Designing a minibinder against an archaeal phosphoribosyl-ATP pyrophosphatase

The target is an archaeal phosphoribosyl-ATP pyrophosphatase, an enzyme of histidine biosynthesis. The site is a mostly helical surface where greasy side chains lie among charged ones, with a short loop alongside.

Target sequence: MAESVILEEVFRVLEDRRIHPREGSYVSGLMAKGLRGILEKVSEEAGELVEAAEFKGEGEVVHEAADLIFHVMVLLAYKQIPLEKVFRELKERRKPR

Starting binder, 63 residues: SDEEKEIIRLLLELIDHQGQPDPALLKKLKAKAPAIERFLAKSKSRSLFMAFFANQYKKAMSQ

Backbone model:
Amino acid sequence: MAESVILEEVFRVLEDRRIHPREGSYVSGLMAKGLRGILEKVSEEAGELVEAAEFKGEGEVVHEAADLIFHVMVLLAYKQIPLEKVFRELKERRKPR
Amino acid sequence: SDEEKEIIRLLLELIDHQGQPDPALLKKLKAKAPAIERFLAKSKSRSLFMAFFANQYKKAMSQ
């Protein structure tokens, strides 16, 4: 399964948690806190990644990198920005000038 | 595939419980463990998110 397909499946579930909030869901609870709550979590995870990169091992770096990407996707789903727009942006940057 | 989508959904439920599955979710994970492990194995080296899924799954199954 292509990496982009996996991320699109994850993104679809995140959208569902926005549209159909679920009690006990971490994602629904984070979205209920609103934009500032989501942004605080993104900033926290970015800090964790930086710390892991400086002081910890490969396993911790992978964990924190994935955790940051997950929360960026929560932000995109909350703001109703399609994930494919990010993929399109990255594709445009692959071209040499 | 429908099986792969179901596995992704289960792993996302695990993440949505912050890696601490309730007994019902843990039962579902154990029931599908061979399929989940095959899924994680074939995609692991090509995806950061698959590595994240694998770590969350390993943590859950070791508890």
């Amino acid at each position: 399964m292509a990496e982009s397909v996996i991320l699109e499946e994850v993104f679809r579930v995140l959208e569902d948690r926005r549209i159909h909030p679920r009690e006990g869901s971490y994602v629904s609870g984070l979205m209920a806190k609103g934009l500032r709550g989501i942004l605080e979590k993104v900033s926290e995870e970015a800090g964790e990644l930086v710390e892991a990169a400086e002081f910890k091992g490969e396993g911790e770096v992978v964990h924190e990198a994935a955790d940051l990407i997950f929360h960026v996707m929560v932000l995109l789903a909350y703001k109703q920005i399609p994930l494919e727009k990010v993929f399109r942006e990255l594709k445009e940057r692959r071209k040499p000038r | 595939s429908d099986e792969e989508k179901e596995i992704i959904r289960l792993l996302l439920e695990l993440i949505d419980h912050q890696g601490q599955p309730d007994p019902a979710l843990l039962k579902k994970l154990k029931a599908k463990a061979p399929a989940i492990e095959r899924f994680l194995a074939k995609s692991k080296s090509r995806s950061l998110f698959m590595a994240f899924f694998a770590n969350q799954y390993k943590k859950a199954m070791s508890q």

Every structure and outcome here is computed, and none is measured in an assay. Each candidate is compared with the baseline, the best design so far, and its mutations carry forward only if it becomes the new baseline. Mutations are always in the binder, and target residues are marked as such.

Candidate 1 is D16V+R46I. D16, on helix 1, forms a salt bridge with target R17 and hydrogen bonds with target S25 and the backbone of Y26 and V27. R46, in a loop, grazes target E3. Is binding tightened or loosened?

Prediction: loosened, by the look of it, and no reliable pose emerges. Valine cannot make aspartate's polar side-chain bonds, a likely cause, though R46I may contribute.

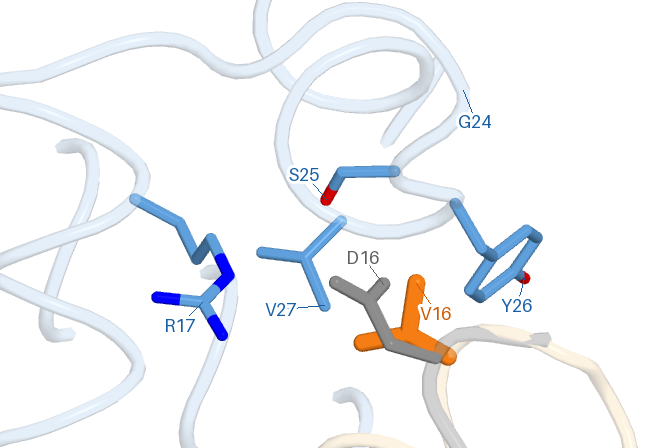
D16V, laid onto the baseline's pose, near target R17 and G24 to V27, with the old side chain gray, the new one orange and target residues blue. Throughout, dashed lines are the polar contacts of just the one model drawn; the text counts only contacts that most of the models share.

Candidate 2 is L48A+F49M+Q56F, all on helix 3. L48 rests on target V62, A65, A66 and I69, F49 on target L7, V10, I69 and F70, and Q56 brushes target H63. How would you characterise the effect?

Prediction: neutral, with binding about unaltered, so the baseline stays. A48 only skims target V62 and A66, M49 keeps target L7, and F56 finds no lasting partner. The contacts do not explain why so much packing can go at no apparent cost.

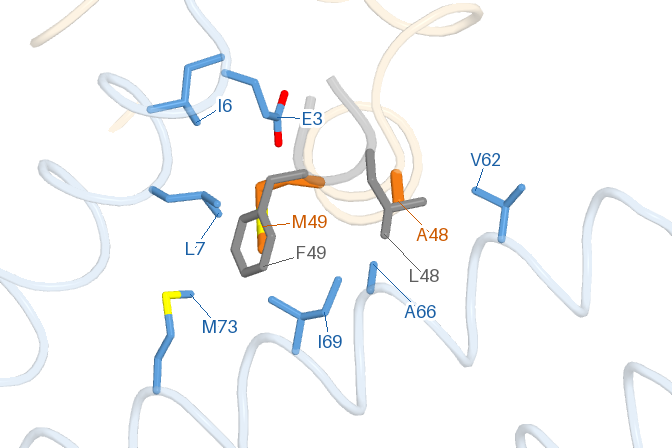
F49M and L48A near target I6, L7, V62, A66 and I69.

Candidate 3 is L12A+F52Y. L12, on helix 1, lies against target V10 and V13, and F52, on helix 3, against target H63, A66 and D67. Would this binder hold on more firmly?

Prediction: yes, much more firmly, and this becomes the baseline. A12 keeps leucine's partners, while Y52 adds packing on target F70 and a hydrogen bond to target D67. Binder R9 now reaches target V13, binder E13 pairs with target R17, and binder F49 leaves target I69 but bonds through its backbone to target E3. Plausibly alanine lets helix 1 settle closer while tyrosine's hydroxyl satisfies the acid, but their shares cannot be separated.

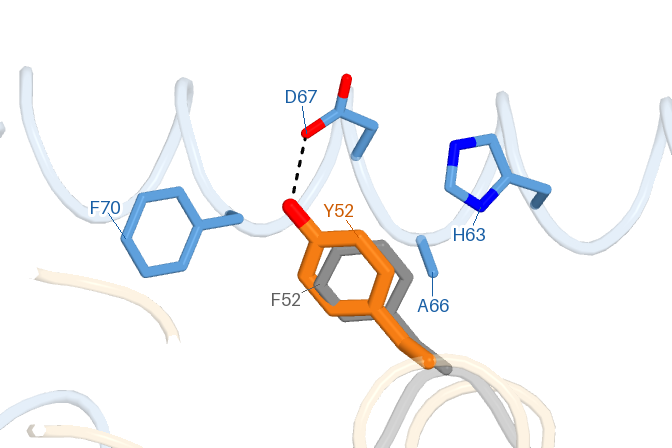
F52Y with target H63, A66, D67 and F70.

Candidate 4 is K5R+D16S. K5, on helix 1, touches target E9, and D16 bonds to target R17 and S25 to V27. Which word fits, stronger or weaker?

Prediction: weaker, by a wide margin. R5 gains a salt bridge with target E9. S16 retains backbone bonds to target Y26 and V27, but the links to target R17 and S25 vanish. Losing the carboxylate is the likelier cause, since serine is short and uncharged.

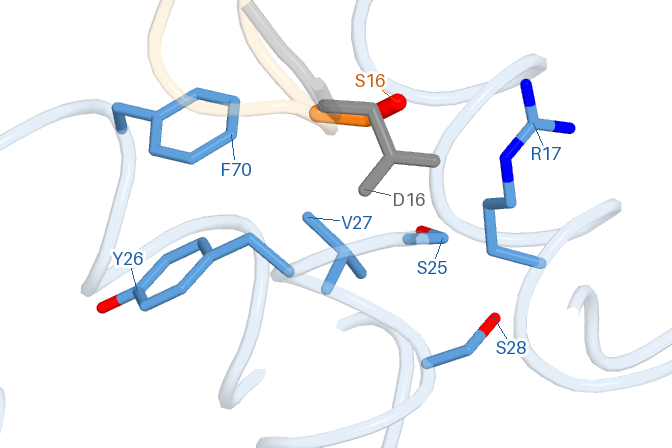
D16S near target R17, S25, Y26 and V27.

Candidate 5 is I8F+A51L. I8, on helix 1, nestles against target M1, I6 and E9, while A51, on helix 3, just reaches target V62. Do we lose affinity?

Prediction: yes, affinity falls sharply, and no dependable pose is found. Both side chains grow, so crowding at either position could be responsible.

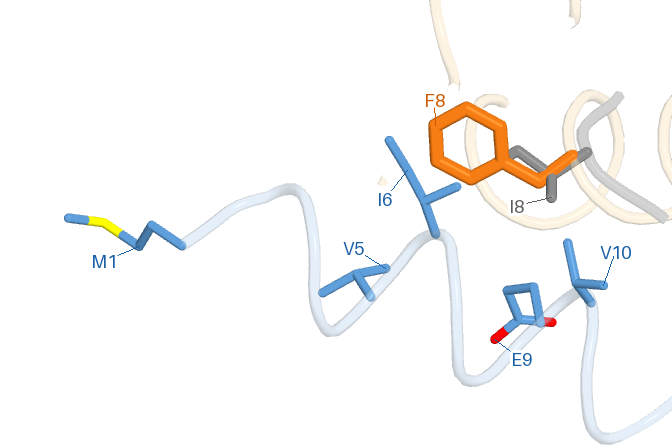
I8F near target M1, V5, I6, E9 and V10.

Candidate 6 is K5R+F49M+N55R. K5 touches target E9. F49 now sits among target I6, L7, V10, A66, F70 and M73, and N55, on helix 3, grazes target H63. What is the impact on binding strength?

Prediction: it increases, giving a new baseline. R5 forms a salt bridge with target E9, and R55 lies against target H63. M49 covers less ground, touching target E3, I6 and L7, and binder E13 loses its bridge to target R17. The arginines' reach may supply the gain, though neither is tested alone. R5's presence here also points to D16S as the trouble in candidate 4.

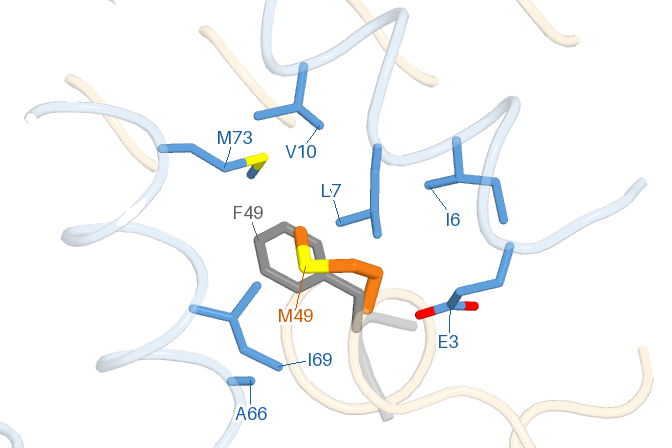
F49M near target E3, I6, L7 and V10.

Candidate 7 is R5M+D16Q. R5 pairs with target E9, and D16 with target R17 and the stretch from S25 to V27. Does binding tighten or loosen?

Prediction: it appears to loosen greatly, with no trustworthy pose. Both replacements are uncharged, which probably costs helix 1 its salt bridges at both ends.

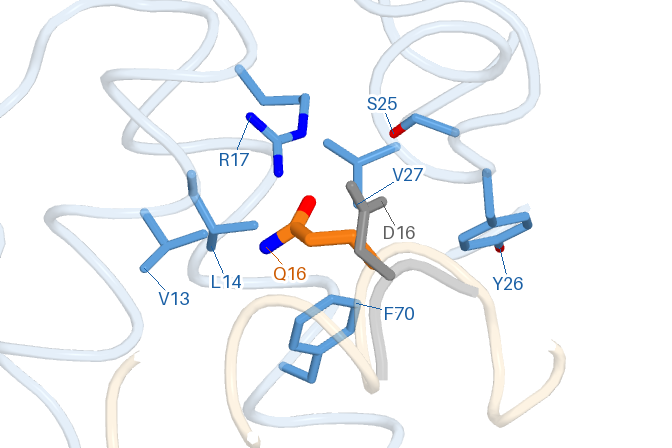
D16Q near target R17, S25, Y26 and V27.

Candidate 8 is D16E+L48F. D16 holds the same polar network, and L48 rests on target V62 and A65. Is the effect favourable or unfavourable?

Prediction: strongly unfavourable, and the complex has no convincing pose. Glutamate keeps the charge but may be too long for aspartate's hydrogen bonds. The bulkier F48 could equally be at fault.

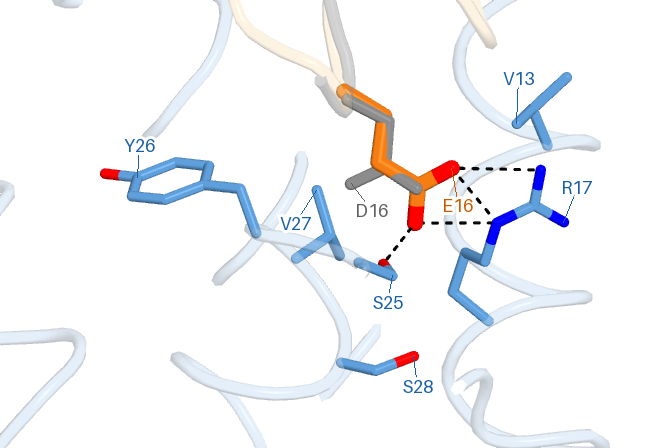
D16E near target R17 and S25 to S28.

Candidate 9 is S43Y+L48A. S43, on helix 2, has no lasting contact with the target, and L48 touches target V62 and A65. Would the grip be firmer?

Prediction: no, less firm. Y43 lies on target M1 and bonds to its backbone, and A48 touches target A66. Binder M49, however, loses target E3 and I6, suggesting that helix 3 shifts. L48A was tolerated in candidate 2, so it cannot simply take the blame.

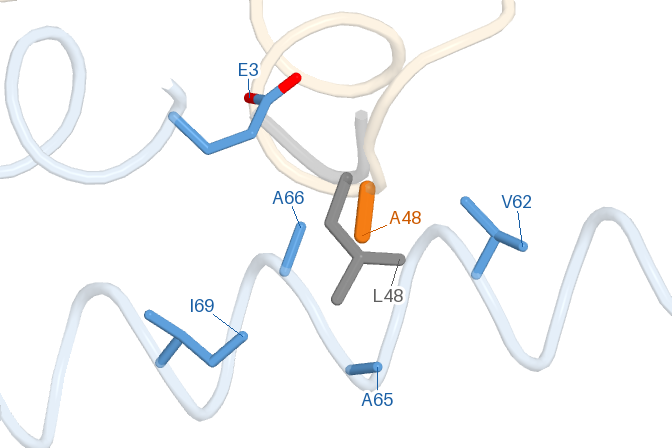
L48A near target V62, A65, A66 and I69.

Candidate 10 is I8V+S47Q+M49W. I8 touches target M1, I6 and E9. S47, in the loop before helix 3, hydrogen bonds to target E3, and M49 meets target E3, I6 and L7. Stronger or weaker?

Prediction: weaker. V8 keeps the same partners and W49 spreads to target V10, I69, F70 and M73, but Q47 loses the bond to target E3. Binder E4 and Y52 also part from target M1 and F70, respectively. The lost bond, or displacement by the large ring, may outweigh the added packing.

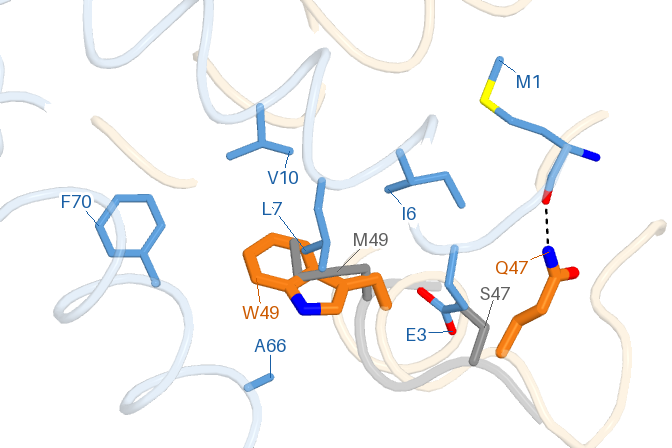
M49W and S47Q near target M1, E3, I6, L7, V10 and F70.

Candidate 11 is I15V+R46K. I15, on helix 1, leans on target F70, and R46 has no stable partner on the target. Does affinity drop?

Prediction: no, we gain affinity, and this becomes the baseline. V15 still meets target F70, K46 stays clear of the target, and a little helix 3 packing is lost. The contacts offer no explanation for the gain.

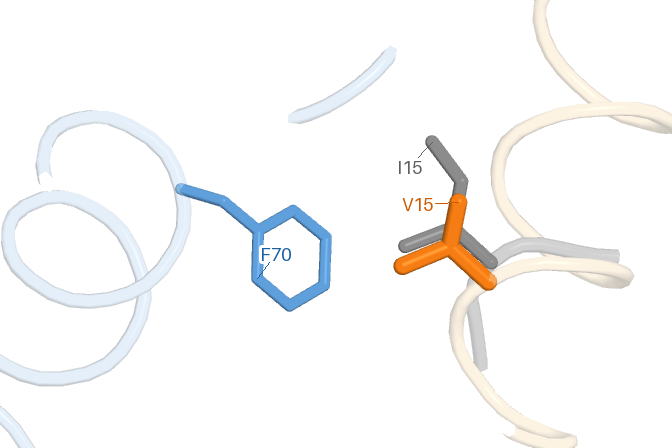
I15V beside target F70.

Candidate 12 is R5F+D16V. R5 bridges to target E9, while D16 bonds to target R17 and S25 to V27. What happens to binding strength?

Prediction: it decreases steeply. F5 hardly reaches target E9, and V16 lies against target V13, L14 and V27 without aspartate's polar bonds. Binder E13 finds a salt bridge with target R22, but neither that nor the greasy contacts seem to replace what is lost.

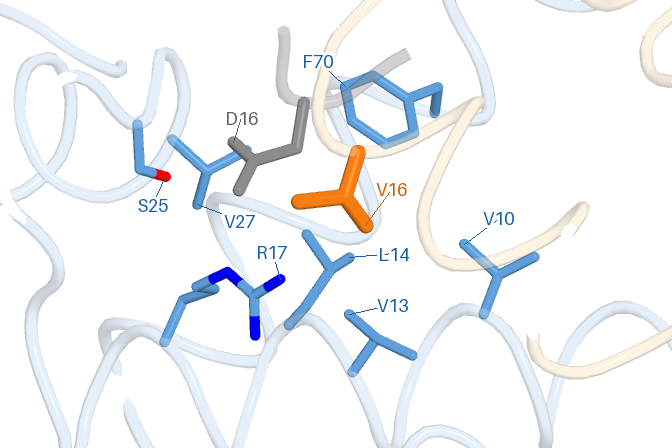
D16V near target V13, L14, R17, S25 and V27.

Candidate 13 is V15T+D16R. V15 touches target F70, and its neighbour D16 pairs with target R17. Is binding tightened or loosened?

Prediction: much loosened, it seems, with no credible pose. Arginine would put a positive charge beside target R17, and threonine a hydroxyl against a greasy ring. Either could hurt.

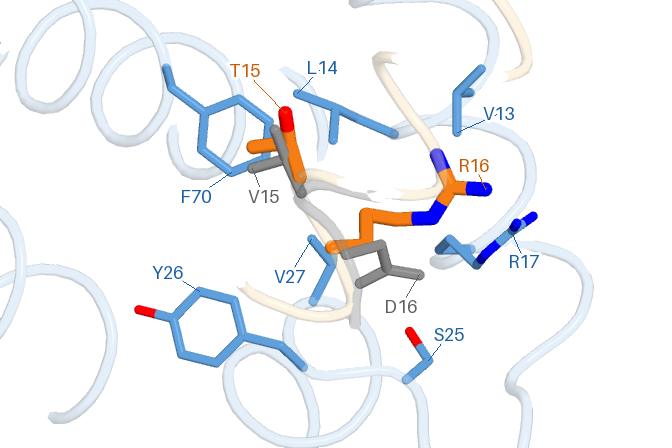
D16R and V15T, laid onto the baseline's pose, near target R17, S25 to V27 and F70.

Candidate 14 is R5Y+Q18M. R5 has its salt bridge with target E9, and Q18, in the loop after helix 1, rests on target Y26. How would you describe the effect?

Prediction: unfavourable, and binding suffers badly. Y5 lies across target M1, V5 and E9 without a salt bridge, and binder R9 leaves target V13. Since M18 still touches target Y26, the missing charge at binder position 5 is the likelier cause.

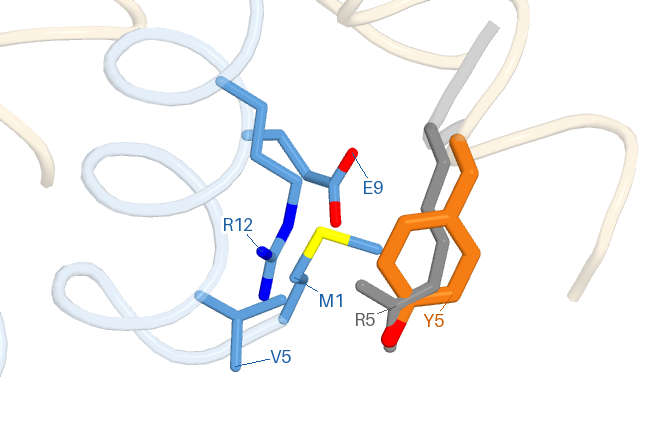
R5Y near target M1, V5, E9 and R12.

Candidate 15 is E4F+A51M. E4, early in helix 1, touches target M1, and A51 skims target V62. Would the binder hold more firmly?

Prediction: no, less firmly. F4 covers target M1, V5 and I6, and M51 presses on target V62, while binder I8 loses target M1. The added bulk may disturb the fit, though the contacts leave the cause uncertain.

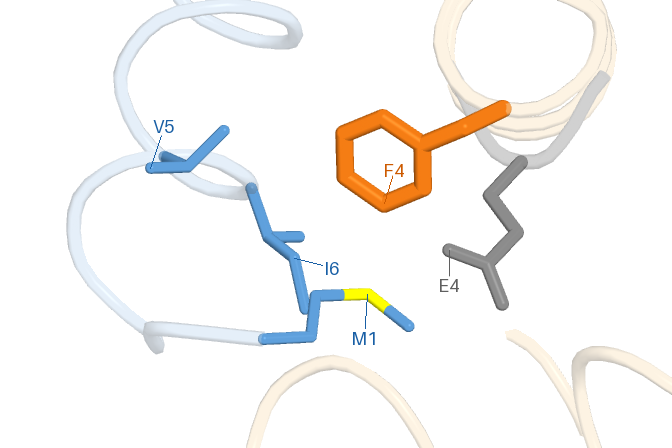
E4F with target M1, V5 and I6.

Candidate 16 is E4A+A12E+H17G, all on helix 1. E4 touches target M1, A12 faces target V10 and V13, and H17 brushes target G24. Is binding stronger or weaker?

Prediction: far weaker, with no reliable pose. Burying glutamate against valines is probably costly, and glycine may also destabilise the helix end.

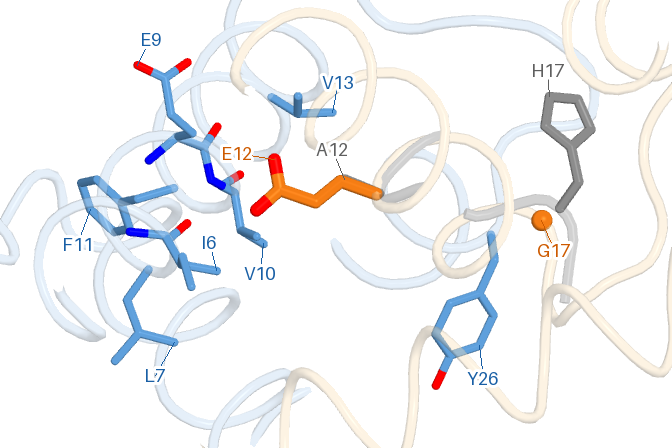
A12E and H17G, laid onto the baseline's pose, near target E9, V10, V13 and Y26.

Candidate 17 is L14V+F53L. L14, on helix 1, makes no sustained contact with the target, and F53, on helix 3, lies on target V10. Do we lose affinity?

Prediction: no, we gain it, and the baseline moves here. V14 remains off the interface and L53 only grazes target V10. Binder M49 now reaches that valine, binder Y52 regains target F70, and binder R9 meets target E9. Smaller side chains may be letting their neighbours settle onto the target.

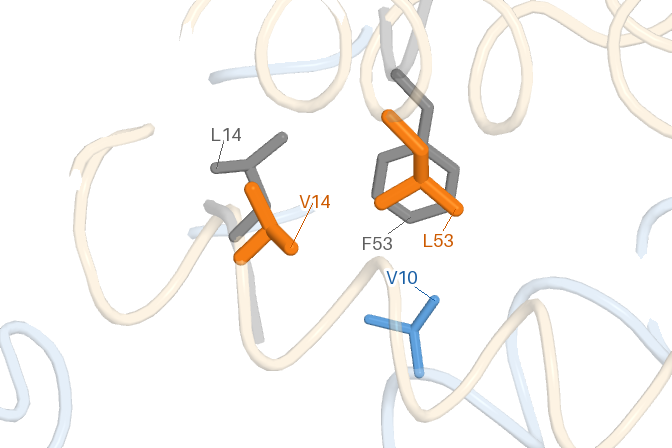
F53L and L14V with target V10.

Candidate 18 is R5N+S47D+L48F. R5 pairs with target E9, S47 bonds to target E3, and L48 rests on target V62, A65, A66 and I69. What is the impact on binding strength?

Prediction: it decreases greatly. N5 touches target E9 without a salt bridge, D47 brings a like charge close to target E3, and F48 keeps only target A66 and I69. Binder M49 loses its backbone bond to target E3. Repulsion, lost pairing and a poorer fit could all contribute.

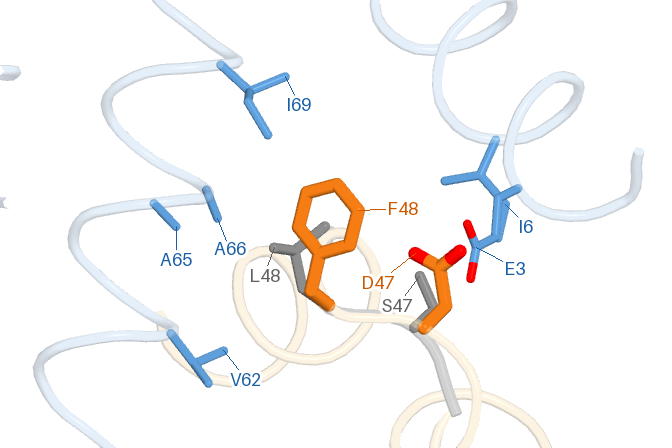
L48F and S47D near target E3, I6, V62, A65, A66 and I69.

The best design overall is candidate 17, predicted to bind far better than the start and with a confidently modelled interface. It carries K5R+L12A+L14V+I15V+R46K+F49M+F52Y+F53L+N55R.

Final binder: SDEEREIIRLLAEVVDHQGQPDPALLKKLKAKAPAIERFLAKSKSKSLMMAYLARQYKKAMSQ

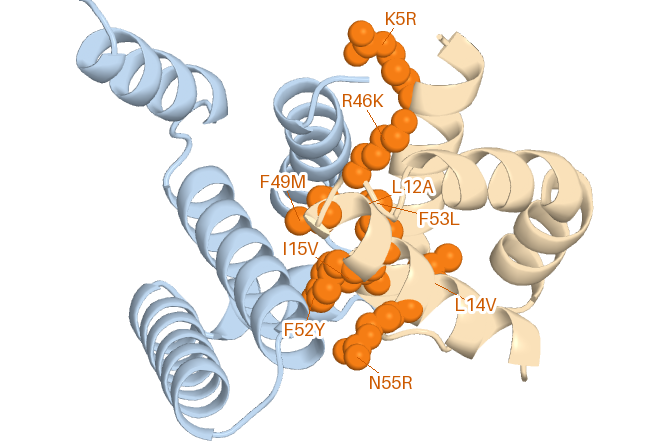
The final complex, with the target pale blue, the binder pale orange and side chains that differ from the start as orange spheres.

What does this target want? The predictions favour a greasy core held by well-placed polar residues, although mutations always come in groups, so individual roles are inferred. On the binder's helix 1, they favour aspartate at 16, bonding to target R17 and S25 to V27. Every candidate that replaces it fares worse, even with glutamate. They also favour a positive residue at 5, arginine in the best design, opposite target E9. Between these belong isoleucine at 8 against target I6, alanine at 12 against target V10 and V13, and valine at 15 against target F70.

Around helix 3, the predictions favour serine at 47 for target E3, leucine at 48 for the patch from target V62 to I69, and methionine at 49 for target I6, L7 and V10. Tyrosine at 52 offers both a ring and a hydrogen bond to target D67, and arginine at 55 reaches target H63.

The predictions disfavour removing the charge at binder position 5 or 16, and placing an acid at 12 or 47. Candidates with extra bulk at 4, 8, 48, 49 or 51 also fare worse, so touching more of this target is no guarantee of better predicted binding.